The starting design is a nanobody with no settled place on its target, a bacterial DUF503 domain-containing protein: when the two are modelled together, no reliable arrangement emerges. All the structures and outcomes here come from computation, and none is a laboratory measurement.

Target sequence: MKYCVGVLRVTLHLPHSHSLKERRSAVSSAKERLKSKFNLSIFEEPTESWQICNLAIACVGESETRVDQALRNSLNELEKDDRLSVLSPSVEYYV

Starting nanobody: QVQLVESGGGLVQPGGSLRLSCAASGIILSDYDVGWYRQAPGKQRELVARSKIDGSTEYADSVKGRFTISRDNDKSTVYLQMNSLKPEDTAVYYCNIRRYIPDPGITISSWGQGTQVTVSS

Modelled complex:
């Protein structure tokens, strides 16, 4: 049976966040929006920064094409969020 | 769909040689940086050798002078010639391809499933 696993890694910059609470709220909102639209597993690295958040977003699917669609659409959703800037995105596929 | 199939691993005596191959399908290999990584039990995966699209190569200090990466873009195949093998070279060796896309600014990479190299002492 053929399958593909892909992991999108992003660094999120929140230039207007003034507290850990404000950052947590924005990031949690973004994660919930992604999970509502796509079948993903999301890990957020612990950090003390008010303005930086690192996420690992995993997707498994029948093919690289379907995994790529989900992950690139997830990236687009993050880039649409005015509270966030996406830095240095990368995708790794395990084939 | 991208596929990376490593081959050429096996059991070899210290001082021996092996040639690893990685057949890469579903891509235009000349658009990618290519590399070999390895992972020994209980250790993190480490870079062994990389061949960049600009023609440059890089090697881990531990393999310089013993290992040579090469590629054949027409056959869509990446190679690692391993000479003077040592027990510490024992690991699973993984083929990796990597590409940076400036618009929108994303790095894309793919990993094969690996091939075991065992150097018995």
């Amino acid at each position: 049976m053929k399958y593909c696993v892909g992991v999108l890694r992003v660094t999120l910059h929140l230039p207007h966040s003034h507290s850990l609470k404000e950052r947590r709220s924005a990031v949690s909102s973004a994660k919930e929006r992604l999970k509502s639209k796509f079948n993903l597993s999301i890990f957020e690295e612990p950090t003390e920064s008010w303005q930086i958040c690192n996420l690992a977003i995993a997707c498994v699917g029948e093919s690289e094409t379907r995994v790529d669609q989900a992950l690139r659409n997830s990236l687009n959703e993050l880039e649409k969020d005015d509270r966030l800037s996406v830095l240095s995105p990368s995708v790794e596929y395990y084939v | 769909q991208v596929q990376l199939v490593e081959s050429g691993g096996g059991l070899v005596q210290p001082g021996g040689s092996l040639r690893l191959s990685c057949a890469a399908s579903g891509i235009i290999l000349s658009d990618y940086d290519v590399g070999w990584y390895r992972q020994a039990p209980g250790k993190q995966r480490e870079l062994v050798a990389r061949s960049k699209i600009d023609g440059s190569t890089e090697y881990a200090d531990s393999v310089k002078g013993r290992f040579t990466i090469s590629r054949d873009n027409d056959k869509s195949t990446v190679y690692l010639q391993m000479n003077s093998l040592k027990p510490e070279d024992t690991a699973v060796y993984y083929c990796n391809i990597r590409r940076y896309i400036p618009d929108p600014g994303i790095t894309i990479s793919s990993w094969g499933q690996g091939t075991q190299v065992t150097v018995s002492s």

Residues are numbered sequentially along each chain, not by an antibody scheme. Each candidate is made from the best design so far, called the template, and is compared with it.

The first candidate, G105M, is predicted to bind worse than the starting design. The edit falls in CDR3, the nanobody's third binding loop, and replaces a flexible glycine with a long, hydrophobic methionine. Neither version has a dependable pose, so there are no contacts to explain the drop.

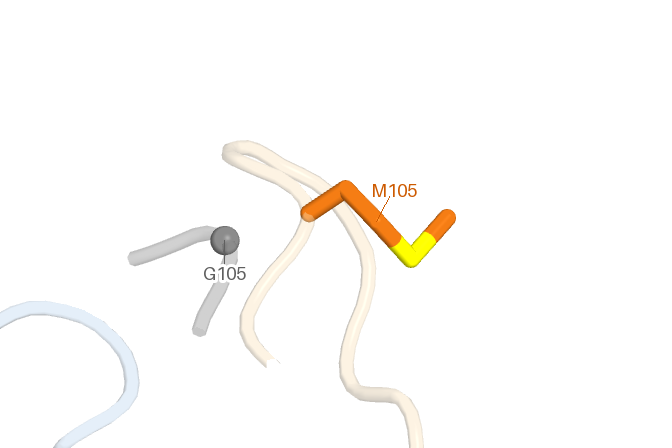
G105M, with the old binder laid onto the new pose, the old side chain in gray and the new one in orange; target residues are blue in close-ups, but none is near enough to draw here. Here and below, any dashes link polar atoms that lie close in one sampled model; a bond that most other predictions lack is treated as absent in the text.

G105L puts leucine at the same position, and predicted binding again gets worse. The nanobody still cannot be placed with confidence. The loop may need glycine's backbone freedom here, though that is only a guess.

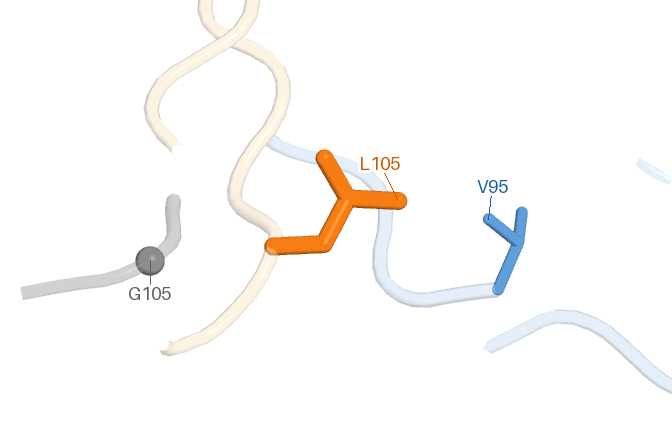
G105L, with the old binder laid onto the new pose and target Val95 drawn.

One residue along, I106T is also predicted to bind worse. Threonine keeps isoleucine's branching next to the backbone but is smaller and carries a hydroxyl. The lost hydrophobic surface could matter, but the pose remains too uncertain to name a partner for it.

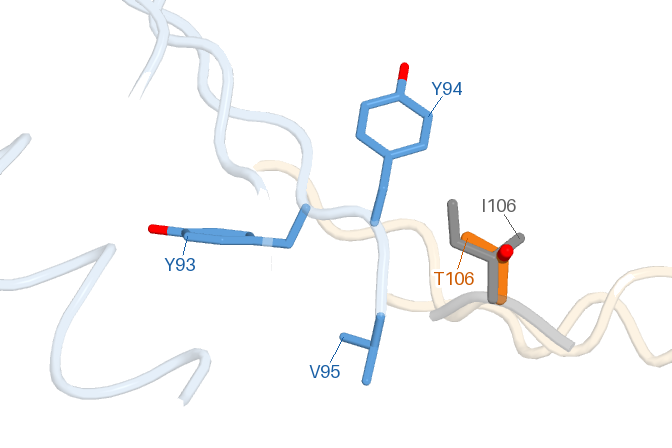
I106T near target Tyr93, Tyr94 and Val95, with the old binder laid onto the new pose.

With I108E, modelled binding is worse than the template's. This edit trades another CDR3 isoleucine for a negatively charged glutamate. There is no trustworthy interface before or after, so the cause stays open.

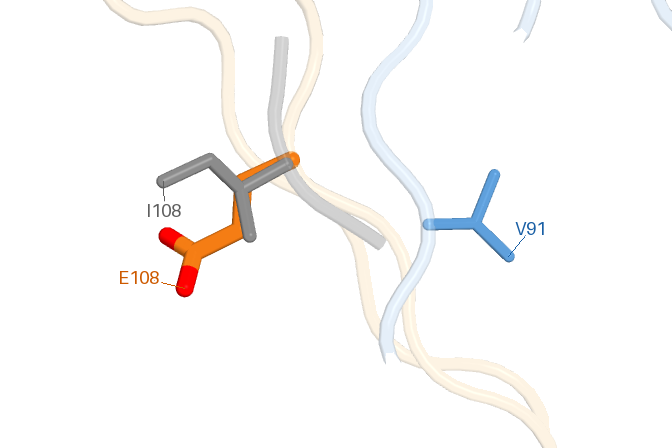
I108E and target Val91, with the old binder laid onto the new pose.

The candidate carrying S109L is expected to bind worse as well. A small, polar serine in CDR3 becomes a bulkier leucine, and the nanobody remains without a clear position. The starting design stays as the template.

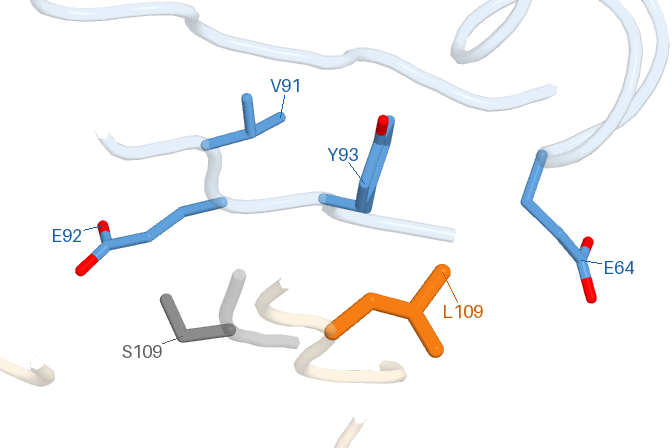
S109L with target Glu64, Val91, Glu92 and Tyr93.

Next comes S110M, which is predicted to bind better. Where the serine version had no reliable pose, this one does, with binder Met110, at the end of CDR3, resting against target Tyr93. Methionine's flexible, sulfur-containing side chain suits an aromatic ring and may give the loop an anchor. The edit is carried forward.

In this new template, CDR3 lies along a strand of the target. The backbone of binder Thr107 hydrogen-bonds to that of target Pro89 and Val91, and binder Ser109 does the same with target Val91 and Tyr93. The arrangement resembles an extra strand added to the edge of a sheet.

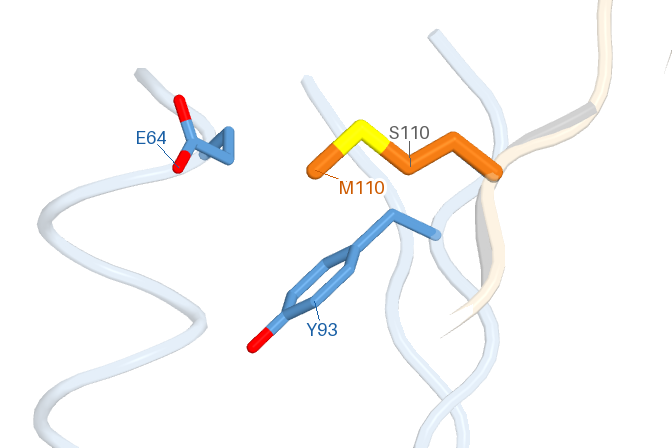
S110M with target Glu64 and Tyr93.

Combining I106P and S109G gives a candidate predicted to bind far worse. In the template, binder Ile106 sits against target Pro89, Ser90 and Val91, while Ser109 takes part in the backbone pairing; after the edits, the pose is no longer reliable. Proline restricts the backbone and glycine loosens it, and both tend to be poor strand formers. Either could be responsible.

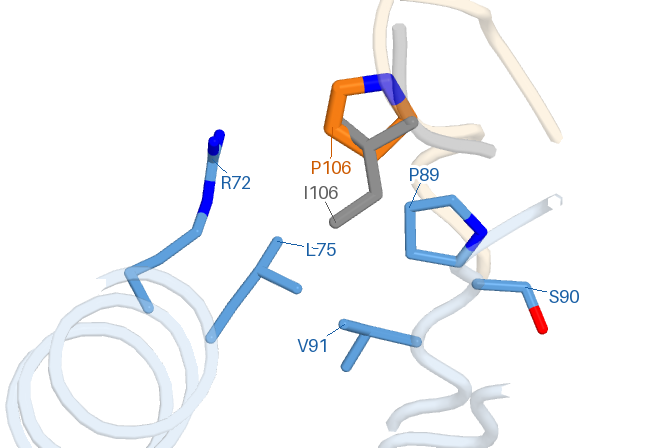
I106P, laid onto the earlier design's pose, with target Arg72, Leu75, Pro89, Ser90 and Val91.

T107S together with S109Y also makes predicted binding far worse. Both original residues pair with the target's backbone, and binder Thr107 also leans on target Ser90. The candidate has no dependable pose. Serine lacks the branching that helps threonine favor an extended strand, and tyrosine may be too large for position 109, but the effects cannot be separated.

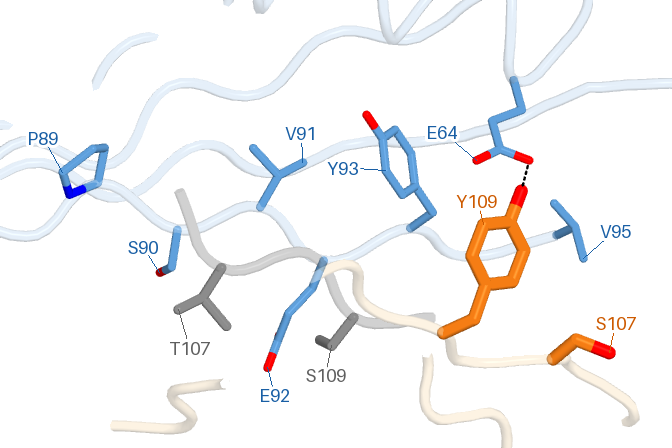
T107S and S109Y, with target Glu64, Pro89 through Tyr93, and Val95.

The pair I106L and I108Y is predicted to bind far better. Binder Leu106 keeps isoleucine's contacts with target Pro89, Ser90 and Val91 and also reaches Arg72, on a target helix. At binder position 108, isoleucine lay against target Tyr93. Tyrosine keeps that contact, adds target Val91 and forms a hydrogen bond to target Glu64. Its ring and hydroxyl suit a hydrophobic patch with an acidic neighbor.

Elsewhere, binder Met110 gains a contact with target Val95, while binder Leu4 loses one. This comparison alone cannot divide the credit between the edits, and both enter the template.

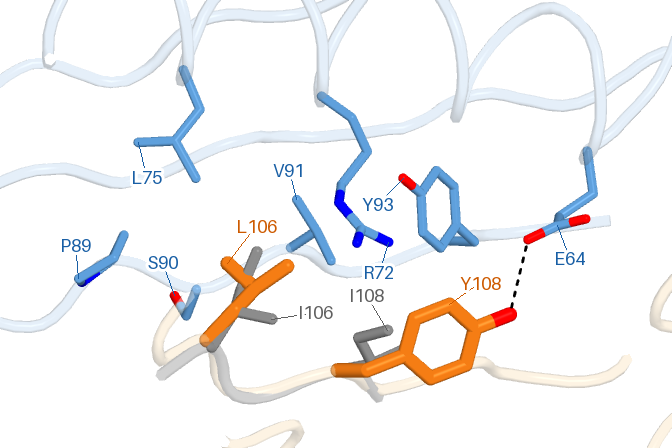
I106L and I108Y among target residues including Glu64, Arg72, Pro89, Val91 and Tyr93.

With L106N, the prediction is for far worse binding. Leucine was nestled between target Arg72 and the stretch from Pro89 to Val91, and with asparagine the nanobody loses its defined position. The two side chains are similar in size, which suggests that a polar amide is a poor substitute for hydrocarbon here.

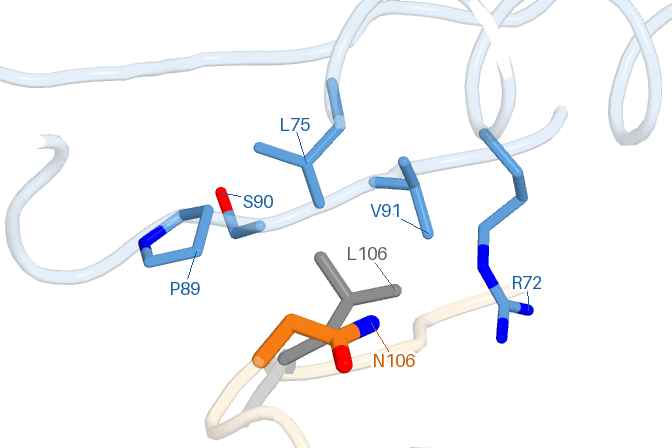
L106N, laid onto the earlier design's pose, with target Arg72, Leu75 and Pro89 through Val91.

L106F is likewise predicted to bind far worse, again without a pose that can be trusted. Phenylalanine is hydrophobic, so that property alone seems insufficient. Its large, rigid ring may not fit the space that leucine occupies between the target's helix and strand.

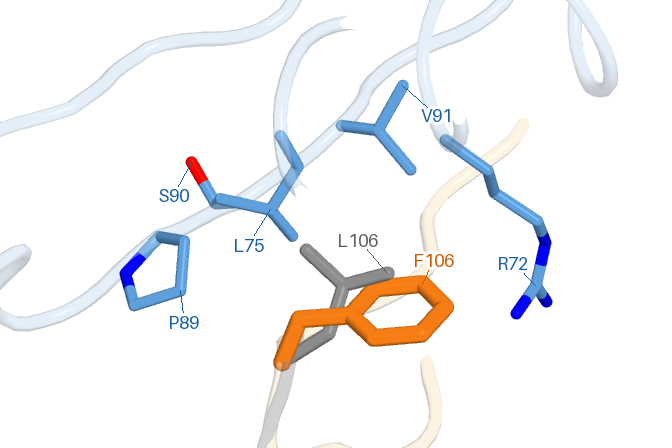
L106F with target Arg72, Leu75, Pro89, Ser90 and Val91.

L106I restores the original residue, and modelled binding is far worse. The pose survives, and binder Ile106 still meets target Pro89, Ser90 and Val91, but it no longer reaches Arg72. Because Tyr108 stays in the binder, this candidate shows that Leu106 matters in its own right. The two residues have the same atoms and branch at different points, so shape is the likely explanation.

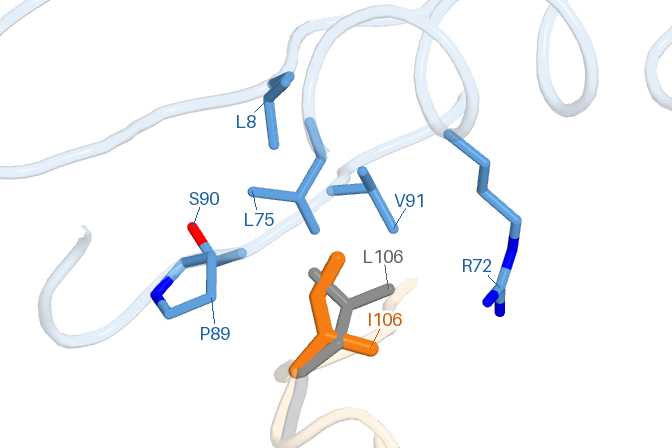
L106I with target Leu8, Arg72, Leu75 and Pro89 through Val91.

A candidate with G105N and S109Y is expected to bind far worse. Binder Gly105 only grazed target Pro89, and asparagine finds no lasting partner. Binder Ser109 paired with the backbone of target Val91 and Tyr93 and lay against Glu92, whereas tyrosine keeps only the bond to Tyr93.

The changes spread further: binder Val2, Leu106 and Met110 lose their contacts with target Glu64, Arg72 and Val95, respectively. This suggests a shifted interface, although neither edit can be blamed alone.

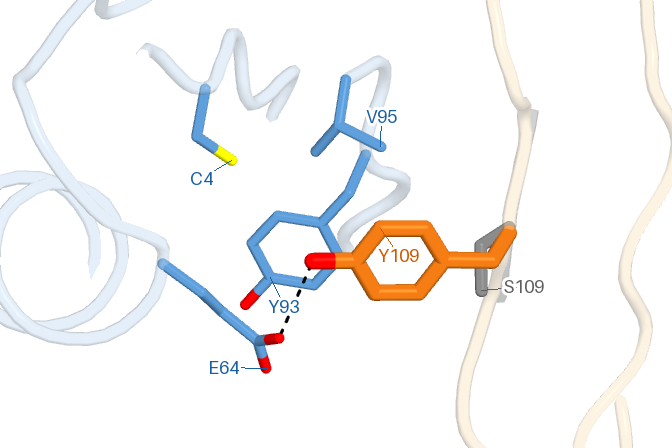
S109Y with target Cys4, Glu64, Tyr93 and Val95, with the old binder laid onto the new pose.

Earlier in CDR3, I101V is predicted to bind far worse. Binder Ile101 just brushes target Arg72, and valine, one carbon smaller, makes no consistent contact with the target. Binder Val2 also comes away from target Glu64. Side-chain reach may matter here, but such modest changes do not fully explain so large a drop.

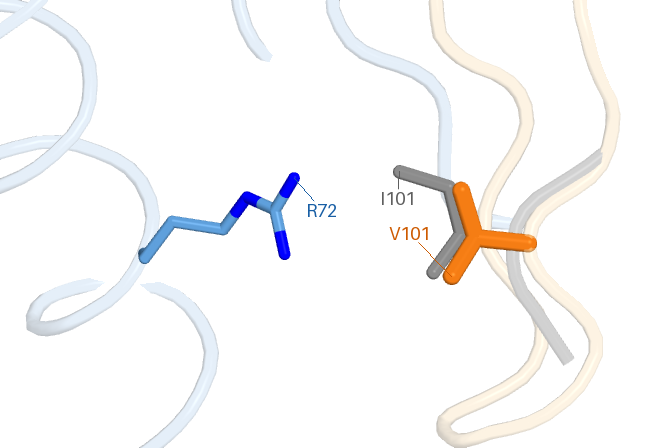
I101V with target Arg72.

Predicted binding is far worse for S109D too. The template's serine pairs with the target strand and sits against target Glu92, while the aspartate version cannot be placed reliably. Repulsion between the two acids is plausible. Since uncharged replacements also appear only in poorer candidates, serine's size and backbone fit may count as well.

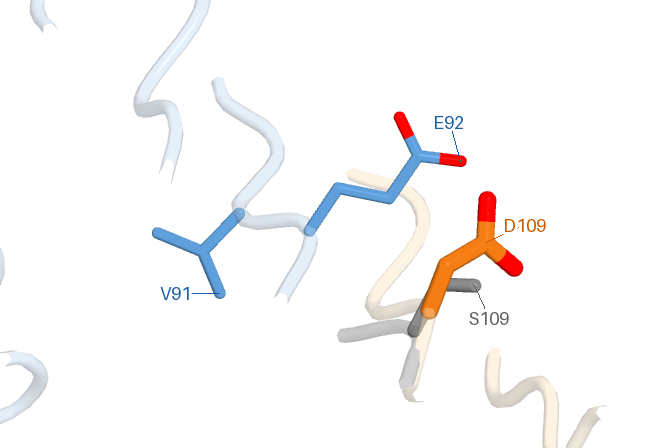
S109D, laid onto the earlier design's pose, with target Val91 and Glu92.

The candidate with I101E is predicted to bind better. Isoleucine's glancing contact with target Arg72 becomes a salt bridge from binder Glu101. Glutamate offers both reach and a complementary charge, which would explain why it helps where valine does not. Binder Leu106 gives up its own contact with Arg72, so leucine's value may lie more in its overall fit than in touching that residue. The edit is kept.

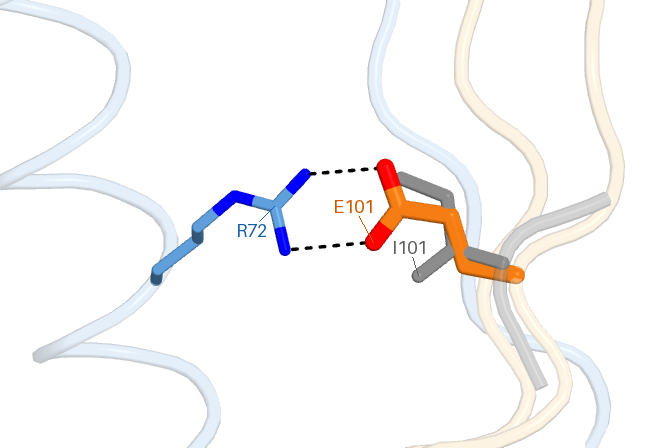
I101E with target Arg72.

That candidate is the best design overall. It carries I101E, I106L, I108Y and S110M, has a confidently modelled interface, and is predicted to bind far better than the starting nanobody.

Final sequence: QVQLVESGGGLVQPGGSLRLSCAASGIILSDYDVGWYRQAPGKQRELVARSKIDGSTEYADSVKGRFTISRDNDKSTVYLQMNSLKPEDTAVYYCNIRRYEPDPGLTYSMWGQGTQVTVSS

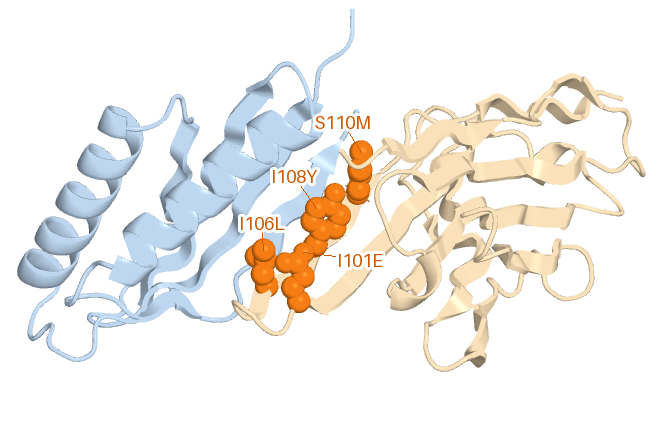
The whole final complex, with the target in pale blue, the binder in pale orange and the side chains that differ from the start as orange spheres.

What the predictions favor against this target is a CDR3 that pairs, backbone to backbone, with the target segment from Pro89 to Tyr93. Binder Thr107 and Ser109 supply that pairing, and framework Trp111 extends it at target Tyr93. Trp111 also hydrogen-bonds to target Glu92 and lies against Glu92 and Tyr94. Binder Val2 and Gln113 touch target Glu64 and Val95, respectively, though none of these framework positions was tested by an edit.

Around that pairing, the preferred binder has leucine at 106, fitted against target Pro89, Ser90 and Val91, methionine at 110 against target Tyr93, and glutamate at 101 to meet the charge of target Arg72. Tyrosine at 108 covers target Val91 and Tyr93 and hydrogen-bonds to Glu64, although it was never introduced on its own.

The predictions argue against polar, aromatic or differently branched residues at binder position 106, a shorter hydrophobic residue at 101, and an acid at 109 beside target Glu92. With less certainty, because the evidence comes from paired edits or unsettled poses, they also discourage replacing Gly105 or Thr107, placing an acid at 108 or a bulky residue at 109, and adding proline or glycine to the stretch that runs along the target's strand.